Scientist: The target is the outer membrane protein assembly factor BamE from Alteromonadales: MKSLILFFPILLAGCDKQVLPSGSYELNFVSSVWKKSESAKWREGEDSVRQQMLGSLINENLAGKSREQIINLLGSPSTKMDPDGEGPSLSYPTGPQRESYFAVDYEWLIIQFDSKNNYKSYYLASD

The starting design is an 82-residue minibinder: GADYYYRLYLRYARYFSERDRNTIELLYDQYRYYARRVRAAGGSPRRNPRAYRDMLRARVLLKERVLRAMRAAARRLWRARQ

The predicted pose of the binder on its target:
Amino acid sequence: MKSLILFFPILLAGCDKQVLPSGSYELNFVSSVWKKSESAKWREGEDSVRQQMLGSLINENLAGKSREQIINLLGSPSTKMDPDGEGPSLSYPTGPQRESYFAVDYEWLIIQFDSKNNYKSYYLASD
Amino acid sequence: GADYYYRLYLRYARYFSERDRNTIELLYDQYRYYARRVRAAGGSPRRNPRAYRDMLRARVLLKERVLRAMRAAARRLWRARQ
């Protein structure tokens, strides 16, 4: 059951250097490009544009930002990934799952905040 | 074929969840890619059997996901009327 297994390699130690799938460091983050509707779309033979920006986004563009600043940076978040009201976190589709040559589900960036609504951590999840 | 279910999806997409829309678009993009590879192999499905298999897989999954999403949308609209 391929789609029942979460994108497991994303279990990070929290405070450490974050390990992202290879291909996540190919592009510098650019907010206007991230916001384009096609930036999360499947592309033959390579990761989506959002997936290629993840390293730059996470390592260079989230620290020290409030939830509102991140919404301004990334655009309107999805509410669908957590319909049960996880509340303060933000969800963004990044692209197809990267573990399978034939992807059937999406990869999601989940951004979490501290009690003052400032960036705390992230993780990647699968549908 | 796959084009029929994709057009059905487009007709009703505004009632679909973002998750369902993303997955349907993903499956259709892959279908089109593998269909092009089958055509590029001379139009014979058997000249590139892996692309042919993946094309068919994408078609089946697209159909299933569109129909499932239609049922979910219909249930949401029905409950909203109650």

How does it sit?

Colleague: Every structure and binding outcome here is computed, not measured. The binder's second helix lies across target strands and loops, with L26 against the target's W42, P96 and A103 through Y106. Its third helix meets the target's Y101 and F102.

Scientist: Take R19N/Q30F/Y34L. Binder R19 salt-bridges target D127, Q30 touches W42 and F102 and hydrogen-bonds to A103's backbone, and Y34 touches F102. Does the modelled complex tighten or loosen?

Colleague: It loosens greatly, leaving no reliable pose. Losing both polar links may be why.

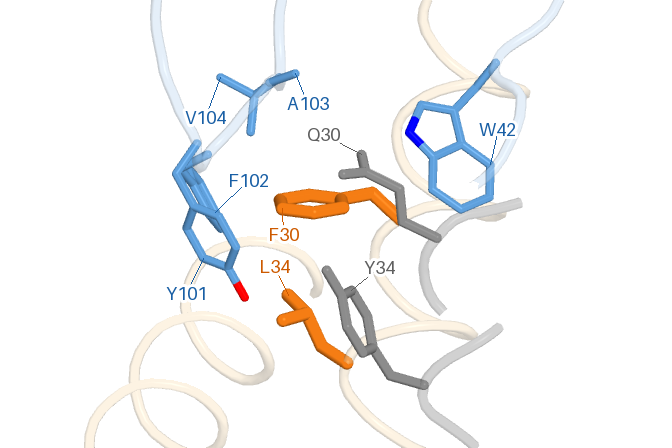
Q30F and Y34L near target W42, F102 and A103, with old side chains gray, new ones orange and target residues blue. Here and below, any dashes link polar atoms that lie close in one sampled model; the text goes by what most predictions agree on, which may be fewer bonds.

Scientist: Assess L26V/Y34W/L61E. Binder L26 fills the central patch, Y34 meets target F102, and L61 grazes F102 and V104.

Colleague: Likely to lose much affinity, with no dependable placement. Valine may underfill the patch, while glutamate brings charge near nonpolar groups.

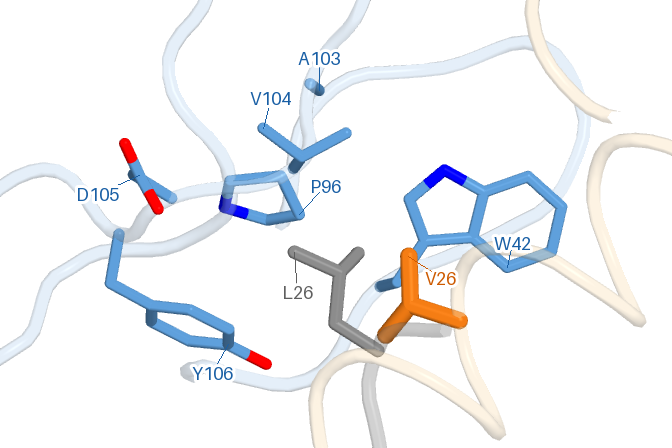
L26V with target W42, P96 and Y106.

Scientist: Does E18V/L27K/D54E help or harm? Binder E18 hydrogen-bonds to target S78, L27 brushes F102 through V104, and D54 hydrogen-bonds to Y101.

Colleague: It harms predicted binding badly, and the pose becomes uncertain. Valine cannot keep the S78 bond, and lysine may suit the nonpolar loop poorly.

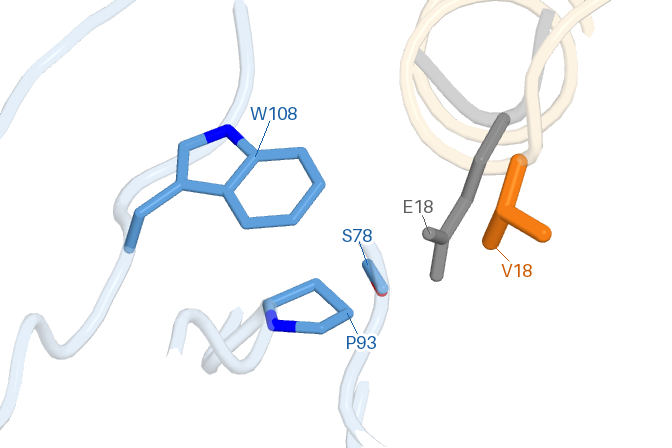
E18V with target S78, P93 and W108.

Scientist: Does G1D/N22Y gain or lose affinity? Binder G1 has no lasting contact, and N22 touches target Y106.

Colleague: It gains substantially in the prediction and becomes the working design. Y22 reaches target P93, Y106 and W108, and binder T23 now hydrogen-bonds to D105. D1 makes no lasting contact either, so I infer that covering this ring-rich surface matters most.

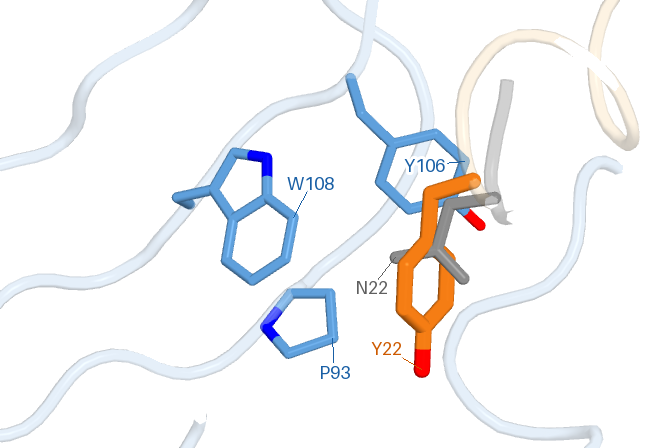
N22Y with target P93, Y106 and W108.

Scientist: How does D54N/L61N change binding? Both binder residues rest on target F102, and D54 also bonds to Y101.

Colleague: It severely erodes modelled binding, leaving no trustworthy pose. Asparagine at 61 probably makes a poor partner for F102's ring.

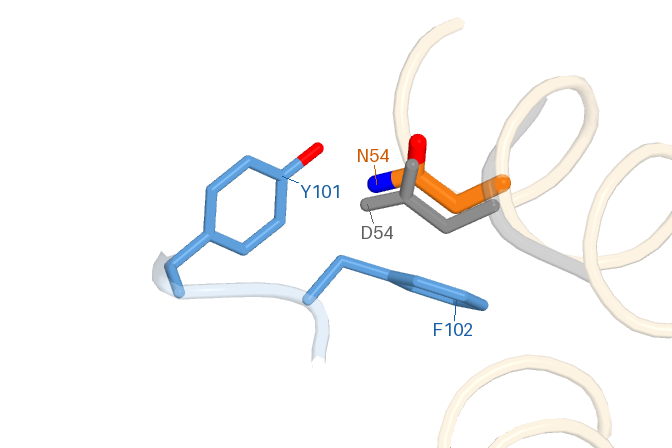
D54N, laid onto the earlier design's pose, with target Y101 and F102.

Scientist: Does R19E/L26W make the binder less effective? Its R19 touches target W108 and D127, and L26 occupies the central patch.

Colleague: Yes, far less, by prediction. W26 keeps the patch, but binder T23 and Q30 lose their hydrogen bonds. The bulky ring may displace the helix, and E19 puts like charge beside target D127.

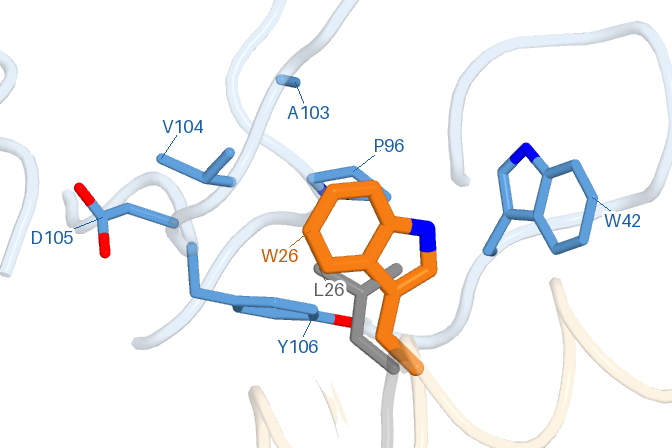
L26W with target W42, P96 and Y106.

Scientist: Does Y33K/D54E tighten or loosen the complex? Binder Y33 lies against target W42 and E44, and D54 against Y101 and F102.

Colleague: The modelled complex loosens sharply. E54 keeps its partners, but K33 retains only W42, and binder Q30 loses W42 and its A103 bond. Tyrosine's ring may support that region.

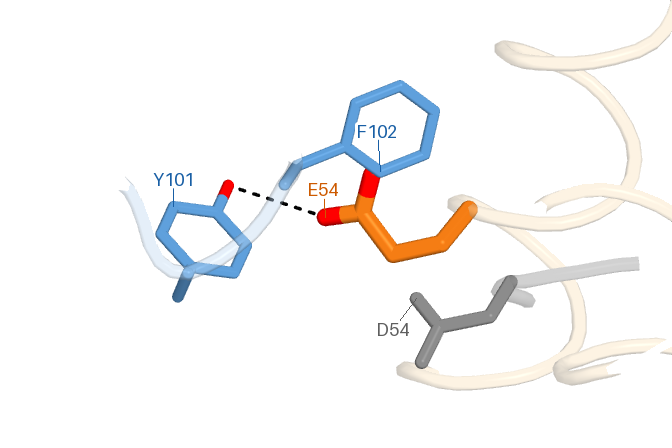
D54E with target Y101 and F102.

Scientist: Assess L26M/Y34M/R50Y. Binder L26 is central, Y34 touches target F102, and R50 skims Y101.

Colleague: Affinity probably holds, and the working design stays. M26 covers the same patch plus V104, while M34 and Y50 make no stable contact. Flexible methionine seems an adequate replacement for leucine.

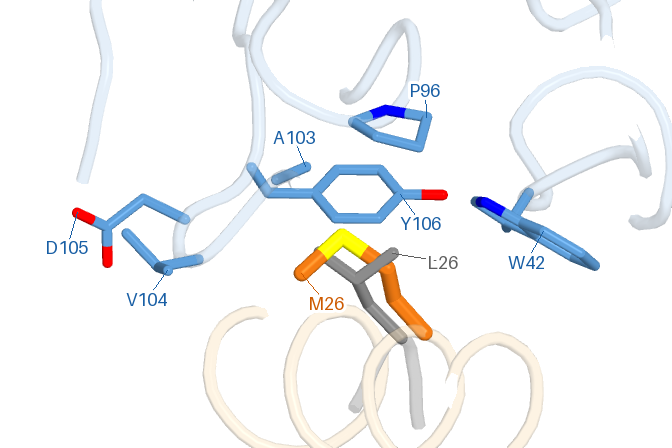
L26M with target W42, P96, V104 and Y106.

Scientist: Does D29W/Q30N help or harm? Binder D29 grazes target K41 and W42, while Q30 touches W42 and F102 and bonds to A103.

Colleague: Neither, really, in the model, so it isn't kept. W29 gains packing against W42 and E44, while the shorter N30 retains only the backbone bond. These may cancel.

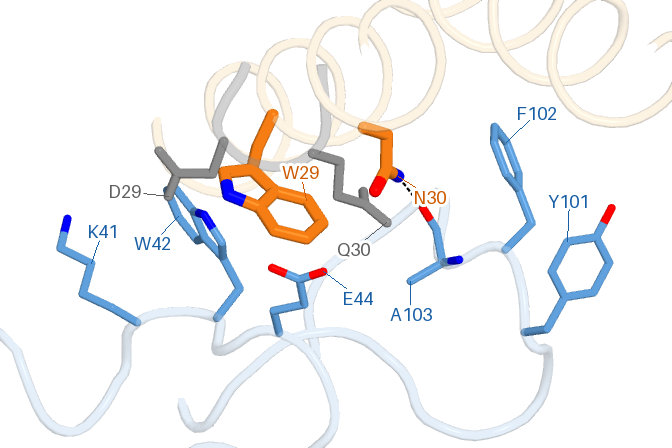
Q30N and D29W with target W42, E44, F102 and A103.

Scientist: Does Y22M/Y33N/D54E gain or lose affinity? Binder Y22 covers target P93, Y106 and W108, Y33 meets W42 and E44, and D54 meets Y101 and F102.

Colleague: It loses a great deal of predicted affinity. M22 keeps its partners and N33 hydrogen-bonds to E44, but E54 hardly reaches the loop and binder Y34 leaves F102. Weaker coverage there may be responsible.

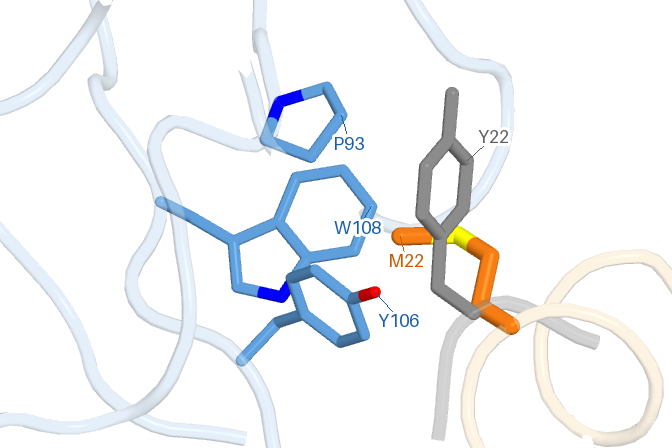
Y22M with target P93, Y106 and W108.

Scientist: How does R57Y/A58Q change binding? Both binder residues sit against target F102.

Colleague: It erodes computed binding heavily, and no convincing pose remains. Bulkier groups may crowd F102.

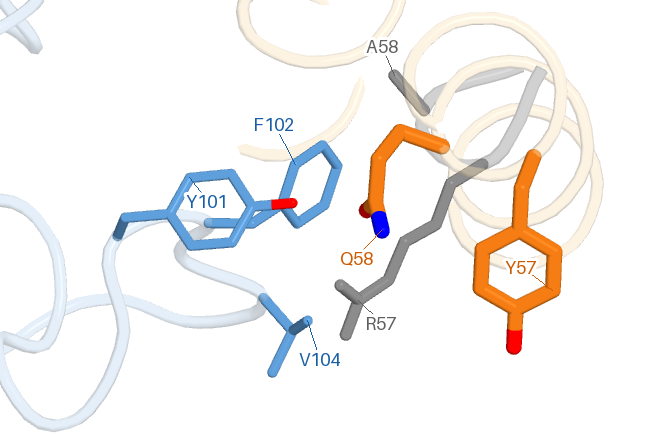
R57Y and A58Q, laid onto the earlier design's pose, with target Y101, F102 and V104.

Scientist: Does Y34H/R57D make the binder less effective? Both old side chains contact target F102.

Colleague: Yes, it is predicted to be less effective. Both replacements only graze F102, and binder D54 loses its packing too. Shorter polar groups probably leave that ring exposed.

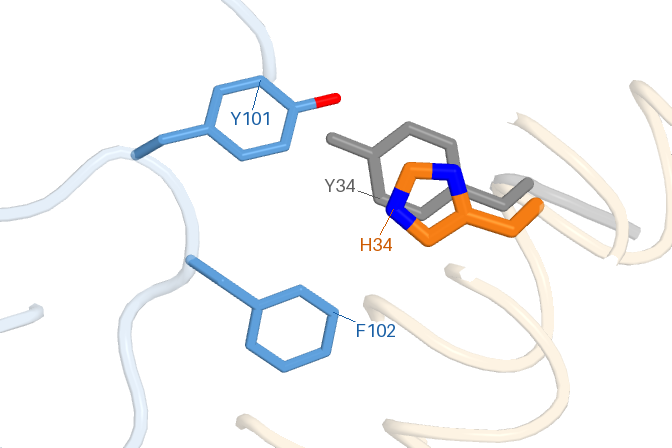
Y34H with target Y101 and F102.

Scientist: Does L27Y/R65I tighten or loosen things? Binder L27 brushes target A103 and V104, and R65 brushes V104, D105 and D127.

Colleague: The modelled complex loosens drastically, with no credible pose. Such light contacts hardly explain it, though tyrosine may lack room and isoleucine removes a positive charge near two aspartates.

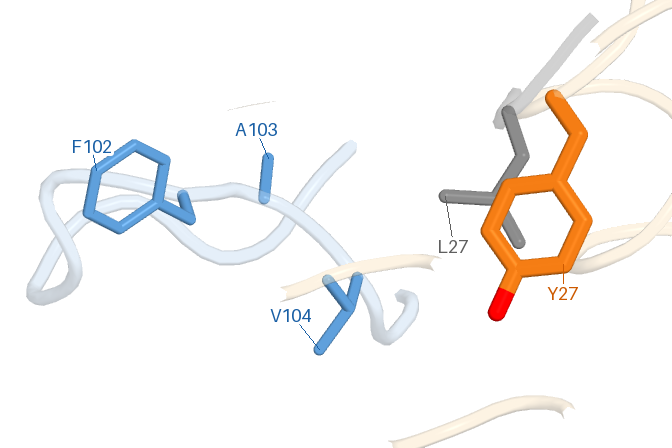
L27Y with target F102, A103 and V104.

Scientist: Assess Y22E/T23K/Q30K. Binder Y22 covers target P93, Y106 and W108, T23 bonds to D105, and Q30 meets W42, F102 and A103.

Colleague: Likely to lose much affinity, and the placement is unresolved. Glutamate probably suits those rings poorly, and lysine may not reproduce threonine's short hydrogen bond.

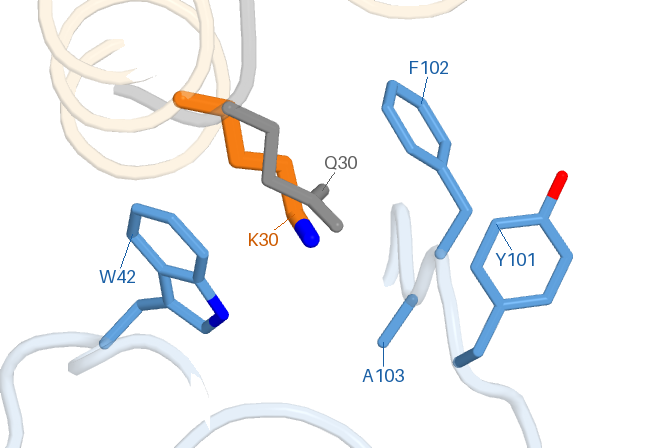
Q30K with target W42, F102 and A103.

Scientist: Does E18F/R57Y/A58V help or harm? Binder E18 bonds to target S78 and touches W108, while R57 and A58 meet F102.

Colleague: It does serious harm in the prediction. F18 touches K80 instead, and binder T23 loses its D105 bond. Y57 and V58 still reach F102, so the lost hydrogen bonds may contribute, though crowding remains possible.

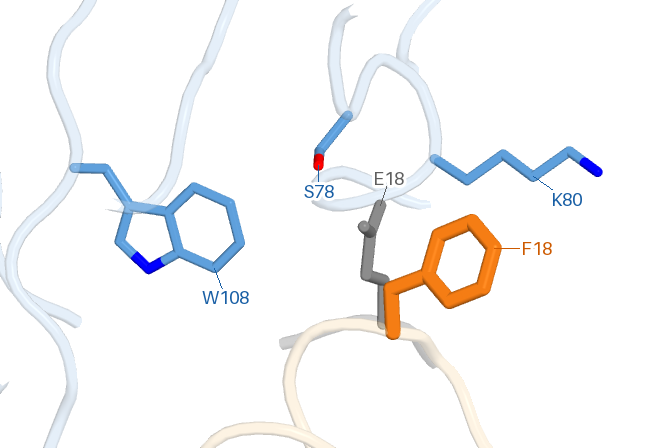
E18F with target S78, K80 and W108.

Scientist: Does Y22L/D29E/Q30K gain or lose affinity? Binder Y22 covers target P93, Y106 and W108, D29 grazes K41 and W42, and Q30 meets W42, F102 and A103.

Colleague: It gains predicted affinity and becomes the working design. L22 keeps the same partners, E29 skims W42, and K30 lies against W42 and F102. Binder T23, L26 and L27 all engage target V104, suggesting a better seated helix. Q30K is evidently tolerable, which points to Y22E or T23K in the earlier loss.

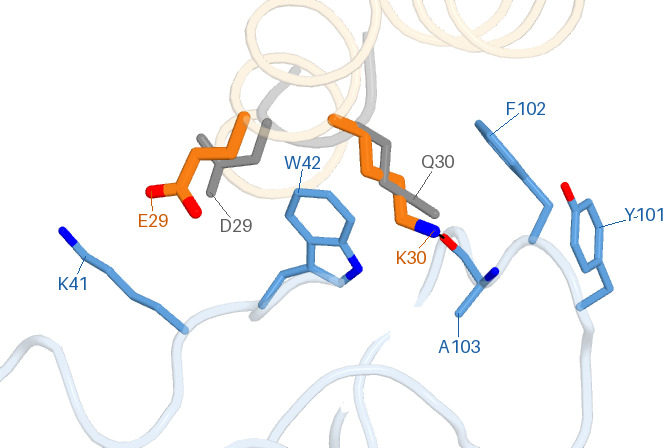
Q30K and D29E with target K41, W42 and F102.

Scientist: How does L27S/R57M change binding? Binder L27 touches target V104, and R57 touches F102.

Colleague: It boosts modelled binding, and both substitutions are kept. S27 and M57 retain those partners, and binder Y34 and A58 regain F102, although D54 loses Y101. A smaller residue at 27 and a flexible nonpolar one at 57 may let the helices close around F102.

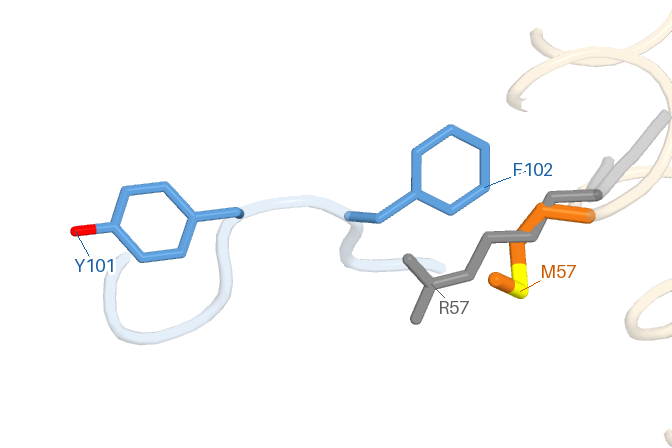
R57M with target Y101 and F102.

Scientist: Which design is best overall?

Colleague: That one, predicted to bind far better than the start, with a confidently modelled interface. It carries G1D/N22L/L27S/D29E/Q30K/R57M: DADYYYRLYLRYARYFSERDRLTIELSYEKYRYYARRVRAAGGSPRRNPRAYRDMLMARVLLKERVLRAMRAAARRLWRARQ

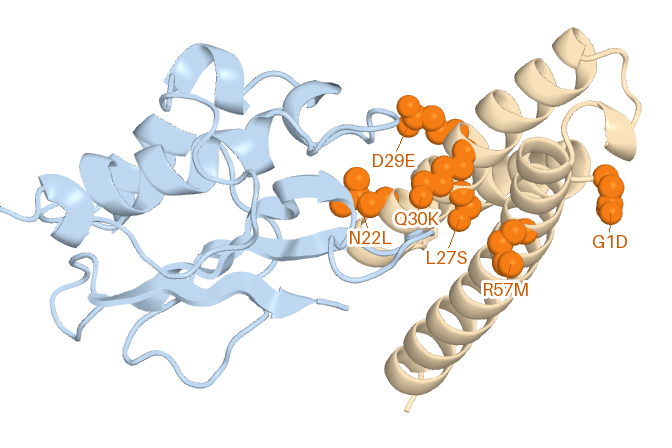
The whole final complex, with the target pale blue, the binder pale orange and side chains that differ from the start as orange spheres.

Scientist: What does this target want from a binder?

Colleague: The predictions favor nonpolar coverage in three places. Binder position 22 takes leucine or tyrosine against target P93, Y106 and W108. Position 26 takes leucine or methionine against W42, P96, V104 and Y106, with Y33 also covering W42. Target F102 is best enclosed by binder K30, Y34, D54, M57, a small A58 and L61, with serine at 27 against nearby V104.

They also favor polar partners around that core: binder E18 for target S78, R19 for D127, T23 and R65 for D105, and position 30 for A103's backbone.

Variants fare poorly with acid at 19, 22 or 57, valine or tryptophan at 26, tyrosine at 27 or 57, larger residues at 58, polar ones at 61, or replacements for Y33 or D54. Every variant combines substitutions, so each single-position preference remains an inference.